Researcher: The surface this minibinder covers is mostly helical, a stretch of leucine, methionine and isoleucine side chains bordered by charged and polar ones. It belongs to an ArnR1-like winged helix-turn-helix domain-containing protein from Methanothrix.

The target sequence is MRARRSKDQIIVEILNICEKGENLTNIVYRSSISFASIKAYLAVLMKNDLLIYQDGSPRIYKTTPKGLAMRDRLEGLHKLMEGLKI

The starting binder is SEFEEFLEALDELYELAKDELSPKDAEQLKDYYEIIKNGMPPDSEEMIMFKKVMRYILKNPEQFSAEDIQALILLMAVSVEMQ

Computed backbone of the complex, before any changes:
Amino acid sequence: MRARRSKDQIIVEILNICEKGENLTNIVYRSSISFASIKAYLAVLMKNDLLIYQDGSPRIYKTTPKGLAMRDRLEGLHKLMEGLKI
Amino acid sequence: SEFEEFLEALDELYELAKDELSPKDAEQLKDYYEIIKNGMPPDSEEMIMFKKVMRYILKNPEQFSAEDIQALILLMAVSVEMQ
Repeated sequence: MRARRSKDQIIVEILNICEKGENLTNIVYRSSISFASIKAYLAVLMKNDLLIYQDGSPRIYKTTPKGLAMRDRLEGLHKLMEGLKI
Repeated sequence: SEFEEFLEALDELYELAKDELSPKDAEQLKDYYEIIKNGMPPDSEEMIMFKKVMRYILKNPEQFSAEDIQALILLMAVSVEMQ
């Protein structure tokens, strides 16, 4: 069992996993997050244009350019949040 | 209360960023802001941390872009929606 991840860490992981496109089953496997939670995160990320669903062969989720920029900003915020906990 | 202080910081942060973003990003920022104001409060540990981060940004505005503020407000909206 892994240490509990904060929501910003989970979002960054999903955006990384989907950078070159990834299918739902592998997103669940690679993130080690429940199927229900993954679907909730994916929905929010797509609503905000950070991730796009490509309904093709294969069906994939791919991080948008906006999503890559947001990933970088969330990484910076994580460092700030970690520093302020002390 | 902690929630009242959290919302005060959120209001100030929103006002700082809303006019510095593209029209599409400003619309999304407003949507995130409304989600937070109308939703259930984040859990107490998250709320305290978010308030500290918001206050740090407000004290050091030159170190942060409007897009950095957008990222924080999005994260808070996600926390409200998923709890």

How do they meet?

Modeller: All the structures here are computed, and every effect on binding is a judgment drawn from how a predicted interface is rated, with nothing measured. Binder helix 4 lies against the target's Ile11, Met70 and Leu77, and helix 3 covers the target's Leu80, Met81 and Leu84. Helix 2 meets a polar patch formed by the target's Asn48, Asp49 and Lys66.

Researcher: What happens if we mutate the binder's glutamate 46 to methionine, lysine 52 to histidine and tyrosine 56 to arginine?

Modeller: That mutant scores below the starting design. Methionine cannot keep the salt bridge to the target's Lys7. Position 52 stays marginal, and Arg56 covers the target's Leu80 and Leu84 as tyrosine does, though its charge may suit them poorly. No single mutation can be blamed.

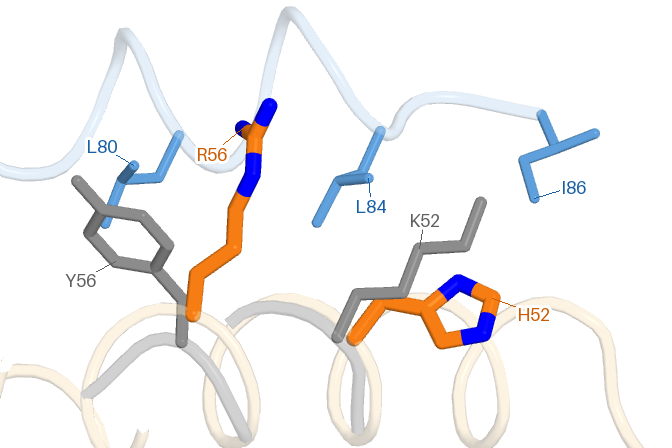
Tyrosine 56 to arginine and lysine 52 to histidine, old side chains gray and new ones orange, with the target's Leu80, Leu84 and Ile86 in blue. Here and below, any dashes link polar atoms that lie close in one sampled model; some don't hold up in repeat predictions, and the text doesn't count them.

Researcher: And methionine 49 to lysine with methionine 82 to asparagine?

Modeller: Predicted affinity is lower. Met49 rests on the target's Met81, Leu84 and Lys85, while lysine keeps only Met81. Asn82 merely grazes the target's Ala40 and Tyr41, where methionine sits snugly. Both mutations probably sacrifice nonpolar contact.

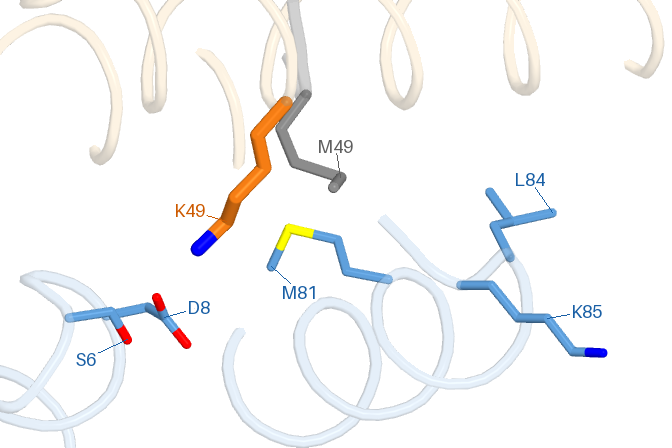
Methionine 49 to lysine, with the target's Met81, Leu84 and Lys85.

Researcher: How about tyrosine 56 to histidine and proline 61 to arginine?

Modeller: This pair ranks better and becomes the current lead. The smaller His56 ring still lies on the target's Leu80 and Leu84, and neither residue at position 61 makes lasting contact with the target. The contacts don't explain the gain.

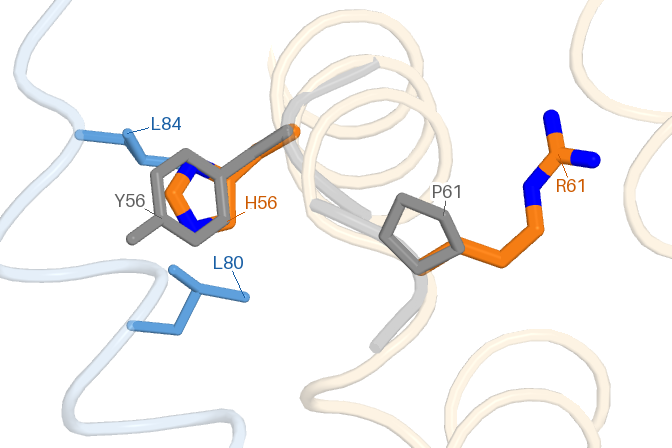
Tyrosine 56 to histidine and proline 61 to arginine, with the target's Leu80 and Leu84.

Researcher: From that lead, what about histidine 56 to tryptophan, valine 78 to tyrosine and serine 79 to glutamate?

Modeller: The calculation strongly disfavors it. Trp56 keeps the same partners, Tyr78 adds the target's Leu45 to Ile11 and Val44, and Glu79 pairs with the target's Lys7. But binder Glu46 loses that lysine, and binder Val53 leaves the target's Met81. The larger side chains may crowd the interface.

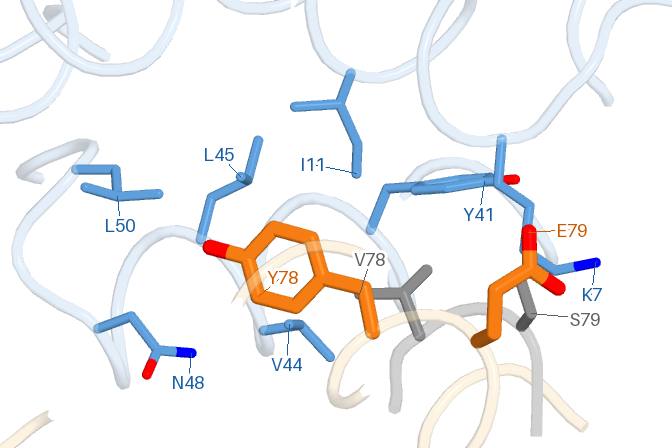
Valine 78 to tyrosine and serine 79 to glutamate, with the target's Lys7, Ile11, Val44 and Leu45.

Researcher: Glutamate 67 to arginine, aspartate 68 to glutamine and leucine 74 to isoleucine?

Modeller: It ranks worse than the current lead. The target's Arg73 loses its salt bridge with binder Asp68 and gains a positive neighbour in Arg67, a plausible electrostatic penalty. Ile74 also gives up the target's Asn48 while staying on its Met70.

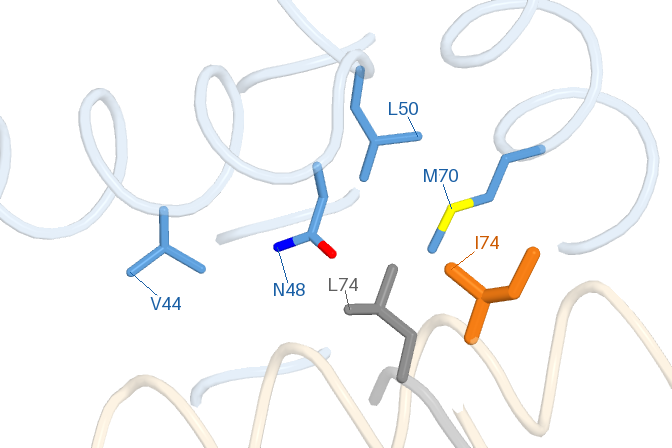
Leucine 74 to isoleucine, with the target's Asn48 and Met70.

Researcher: What comes of lysine 24 to isoleucine, alanine 71 to phenylalanine and leucine 72 to arginine?

Modeller: Predicted binding is far weaker, and the binder's placement is too uncertain to read new contacts. In the lead, these positions meet the target's Asp49, Met70 and Leu77, respectively. Removing a salt bridge, adding bulk or putting charge against a leucine could each contribute.

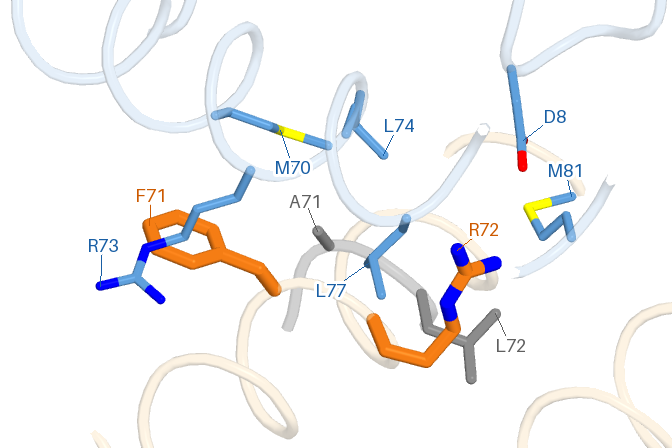
Alanine 71 to phenylalanine and leucine 72 to arginine, with the target's Met70, Arg73 and Leu77.

Researcher: And lysine 24 to arginine, glutamine 28 to histidine and leucine 74 to phenylalanine?

Modeller: This mutant is predicted to bind more tightly, so all three mutations join the lead. Arg24 preserves the salt bridge to the target's Asp49, and His28 hydrogen-bonds to the target's Lys66, which glutamine only brushes. Phe74 spans the target's Leu50 as well as Asn48 and Met70, although binder Val78 leaves the target's Val44. The ring may fill this site better, but its effect isn't isolated.

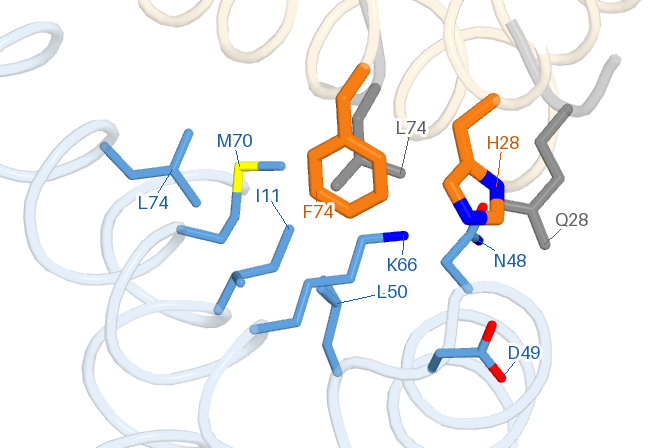
Leucine 74 to phenylalanine and glutamine 28 to histidine, with the target's Asn48, Leu50, Lys66 and Met70.

Researcher: How does histidine 28 to arginine fare with lysine 52 to tyrosine and glutamate 81 to asparagine?

Modeller: It ranks about level with the current lead. Arg28 pairs with the target's Asp49 and bonds to its Lys47 backbone, but sits near its positive Lys66. Asn81 drops the salt bridge to the target's Lys47, and Tyr52 remains peripheral. Gains and losses may cancel.

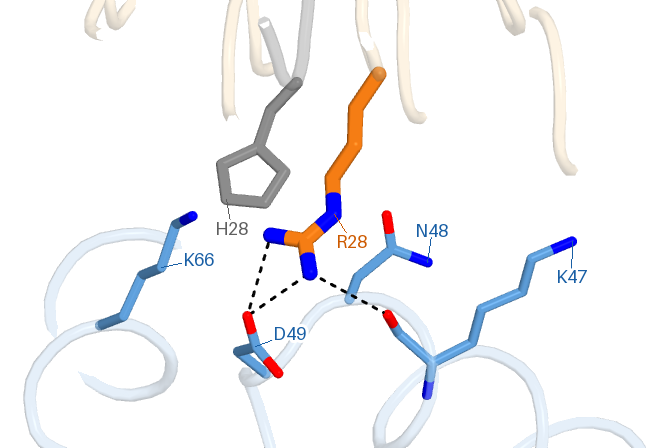
Histidine 28 to arginine, with the target's Lys47, Asp49 and Lys66.

Researcher: Lysine 52 to tyrosine with glutamate 67 to tyrosine?

Modeller: Predicted affinity hardly moves. Tyr52 only skims the target's Leu84 and Ile86. Tyr67 leans on the target's Arg73 as glutamate does, suggesting that position 67 needs no negative charge.

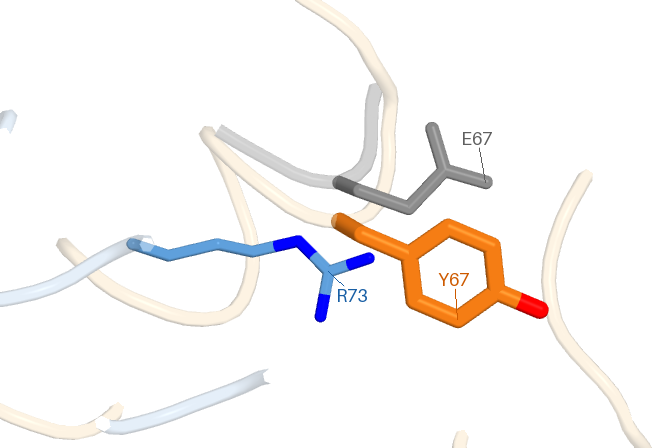
Glutamate 67 to tyrosine, with the target's Arg73.

Researcher: What about histidine 28 to tryptophan and methionine 82 to isoleucine?

Modeller: The calculation has no clear preference. Trp28 trades the hydrogen bond for packing against the target's Asp49 and Lys66. Ile82 keeps the target's Tyr41 and exchanges its Ala40 for Lys7 and Val44, so another nonpolar residue seems acceptable there.

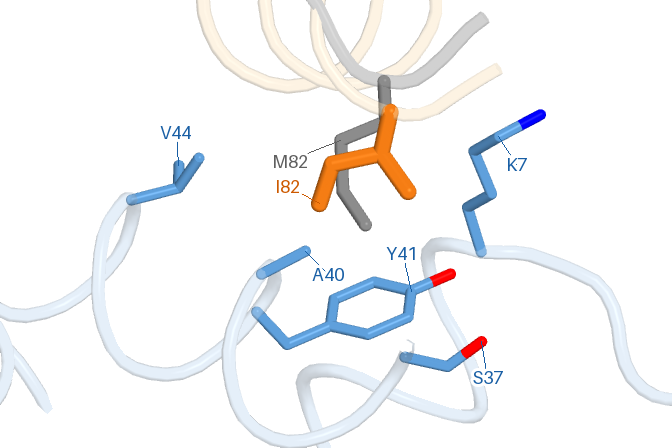
Methionine 82 to isoleucine, with the target's Lys7, Ala40, Tyr41 and Val44.

Researcher: Isoleucine 36 to threonine and methionine 49 to leucine?

Modeller: That scores about the same as the lead. Position 36 has no stable target partner either way. Leu49 retains the target's Met81 and Lys85 and adds its Leu84, as suits a similarly hydrophobic residue, while binder His28 loses its hydrogen bond.

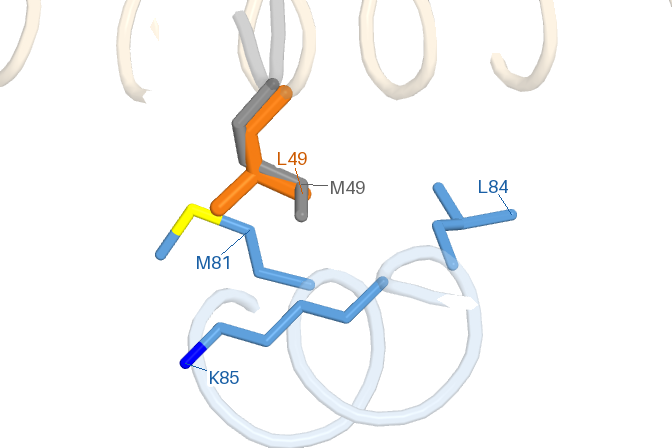
Methionine 49 to leucine, with the target's Met81, Leu84 and Lys85.

Researcher: And histidine 28 to tryptophan with methionine 49 to threonine?

Modeller: This one is predicted to bind more weakly. Trp28 spreads across the target's Asn48, Asp49, Leu50 and Lys66, but short, polar Thr49 loses hold of the target's Met81 and Lys85. Since Trp28 is tolerated in another mutant, threonine is the likelier cause.

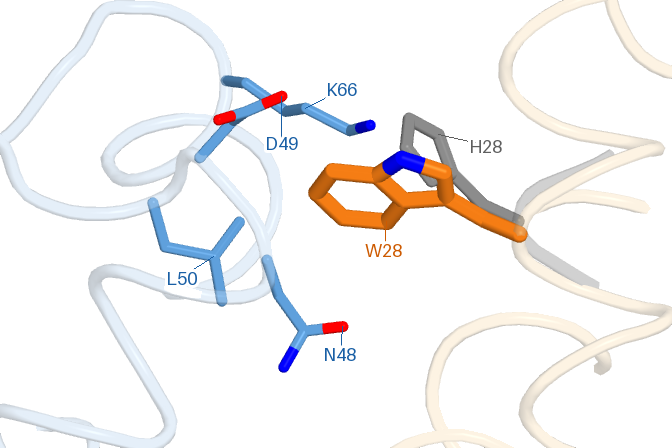
Histidine 28 to tryptophan, with the target's Asn48, Asp49, Leu50 and Lys66.

Researcher: What does glutamate 46 to aspartate do alone?

Modeller: The ranking is essentially unchanged. The shorter acid loses the salt bridge to the target's Lys7, while binder Leu75 picks up the target's Leu77. That bridge appears dispensable.

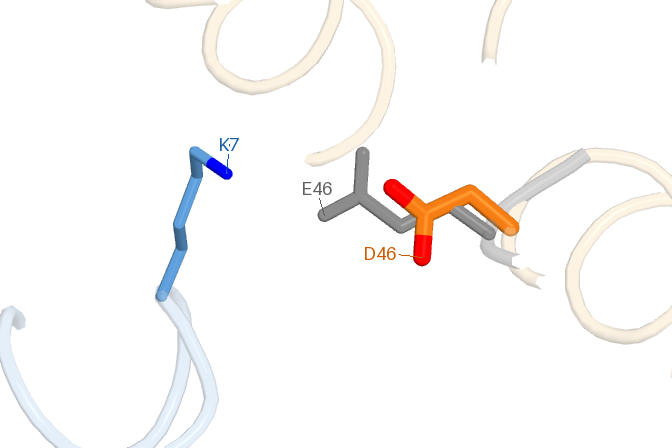
Glutamate 46 to aspartate, with the target's Lys7.

Researcher: Phenylalanine 64 to leucine and glutamate 67 to alanine?

Modeller: The mutant scores far below the current lead. Phe64 reaches from a binder loop to the target's Leu80, and leucine doesn't, although binder Ile57 now touches that residue. Ala67 still meets the target's Arg73. Losing the ring is a plausible cause, but the smaller side chain at 67 may matter too.

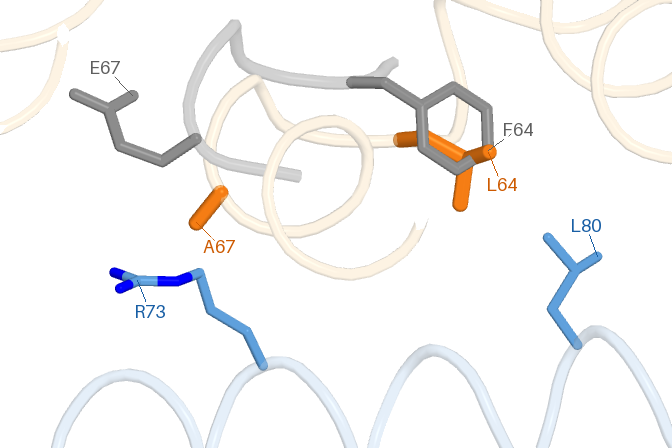
Glutamate 67 to alanine and phenylalanine 64 to leucine, with the target's Arg73 and Leu80.

Researcher: How about tyrosine 32 to phenylalanine, leucine 72 to isoleucine and glutamate 81 to aspartate?

Modeller: Predicted affinity is much lower, conservative as these look. Phe32 loses tyrosine's contact with the target's Asn48, and binder His28 no longer bonds to the target's Lys66. Ile72 and Asp81 keep their partners, so I suspect the polar patch, though branching at 72 could also strain the helix.

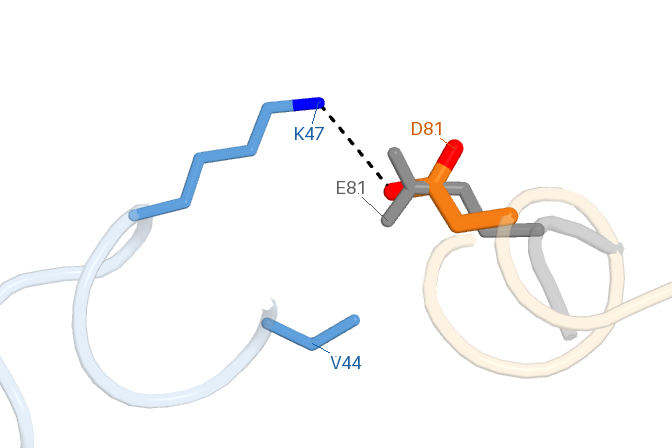
Glutamate 81 to aspartate, with the target's Val44 and Lys47.

Researcher: Glutamate 46 to methionine, leucine 72 to lysine and methionine 82 to glutamine?

Modeller: It ranks far worse. Lys72 brings a charge against the target's Leu77, and Gln82 leaves the target's Ala40 and Tyr41 for its Lys7. Met46 loses its salt bridge, but aspartate does so without penalty, which points toward the other two mutations.

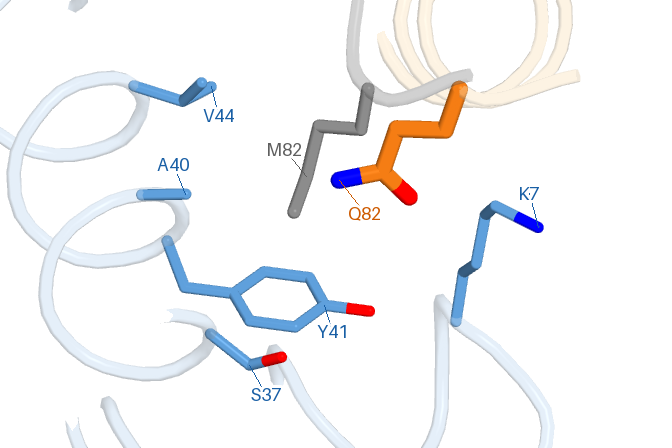
Methionine 82 to glutamine, with the target's Lys7, Ala40 and Tyr41.

Researcher: And valine 53 to leucine with leucine 72 to glutamate?

Modeller: It scores on a par with the lead. Leu53 keeps the target's Met81 and shifts from its Leu84 to Leu80, while Glu72 scarcely reaches the target's Leu77. Leucine at 72 is thus not essential in this combination. Perhaps the target's nearby Arg73 makes an acid easier to accept than a base.

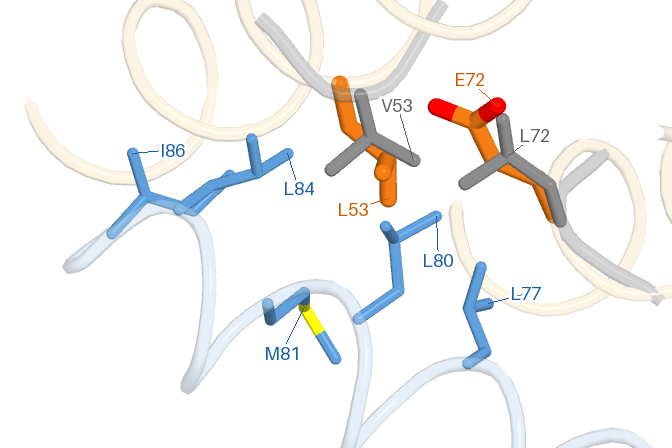
Valine 53 to leucine and leucine 72 to glutamate, with the target's Leu77, Leu80, Met81 and Leu84.

Researcher: What does tyrosine 32 to glutamine do alone?

Modeller: The calculation favors it, making it the current lead. Tyrosine only rests against the target's Asn48, whereas glutamine hydrogen-bonds to it. Binder His28 also switches its hydrogen bond from the target's Lys66 to Asp49. The gain belongs to this mutation, probably because a flexible amide complements asparagine, which phenylalanine cannot do.

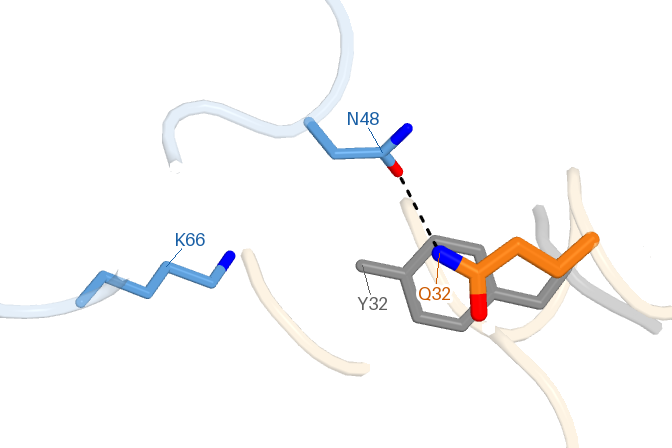
Tyrosine 32 to glutamine, with the target's Asn48 and Lys66.

Researcher: Phenylalanine 74 to aspartate and leucine 75 to serine?

Modeller: Binding is predicted to be much weaker. Phe74 covers the target's Ile11, Asn48, Leu50 and Met70, and aspartate keeps only Met70. Ser75 hydrogen-bonds to the target's Asp8 but gives up leucine's packing on its Lys7, Leu77 and Met81. The helix 2 salt bridges vanish too, suggesting that this hydrophobic centre holds the polar edge in place.

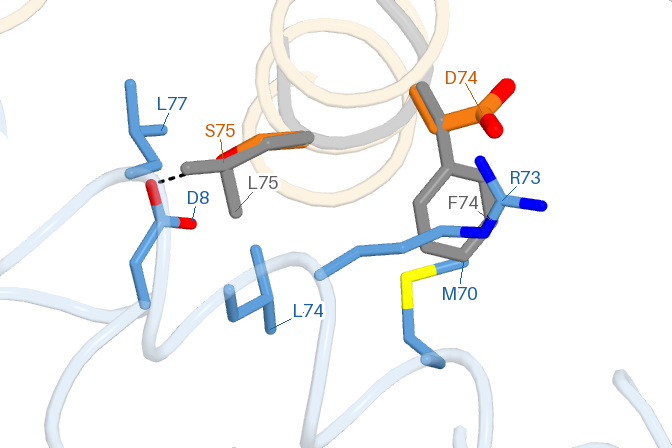
Phenylalanine 74 to aspartate and leucine 75 to serine, the old binder overlaid on the new pose, with the target's Asp8, Met70 and Leu77.

Researcher: Which design ranks best overall?

Modeller: The one carrying lysine 24 to arginine, glutamine 28 to histidine, tyrosine 32 to glutamine, tyrosine 56 to histidine, proline 61 to arginine and leucine 74 to phenylalanine. It scores far above the start, with a confidently predicted interface.

Its sequence is SEFEEFLEALDELYELAKDELSPRDAEHLKDQYEIIKNGMPPDSEEMIMFKKVMRHILKNREQFSAEDIQALIFLMAVSVEMQ

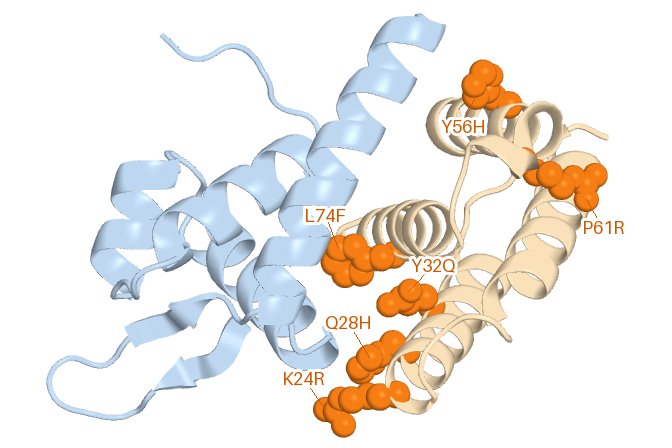
The whole final complex, target pale blue and binder pale orange, with side chains that differ from the start as orange spheres.

Researcher: So what does this target want from a binder?

Modeller: The predictions favor a hydrophobic centre, with binder Phe74 over the target's Ile11, Leu50 and Met70, binder Leu75 on its Leu77 and Met81, and binder Phe64 and His56 on its Leu80. Methionine or leucine suits binder position 49, and methionine or isoleucine suits 82. At the edge, they favor binder Gln32 bonding to the target's Asn48, the only gain traced to a single mutation. The best design also pairs binder Arg24, Asp25 and Asp68 with the target's Asp49, Lys66 and Arg73, while binder position 28 accepts several side chains.

The cautions are inferred from combined mutations. The predictions disfavor polar or charged replacements at binder positions 49, 74, 75 and 82, positive charge at 56, 67 or 72, added bulk at 71, 78 and 79, and a purely nonpolar ring at 32.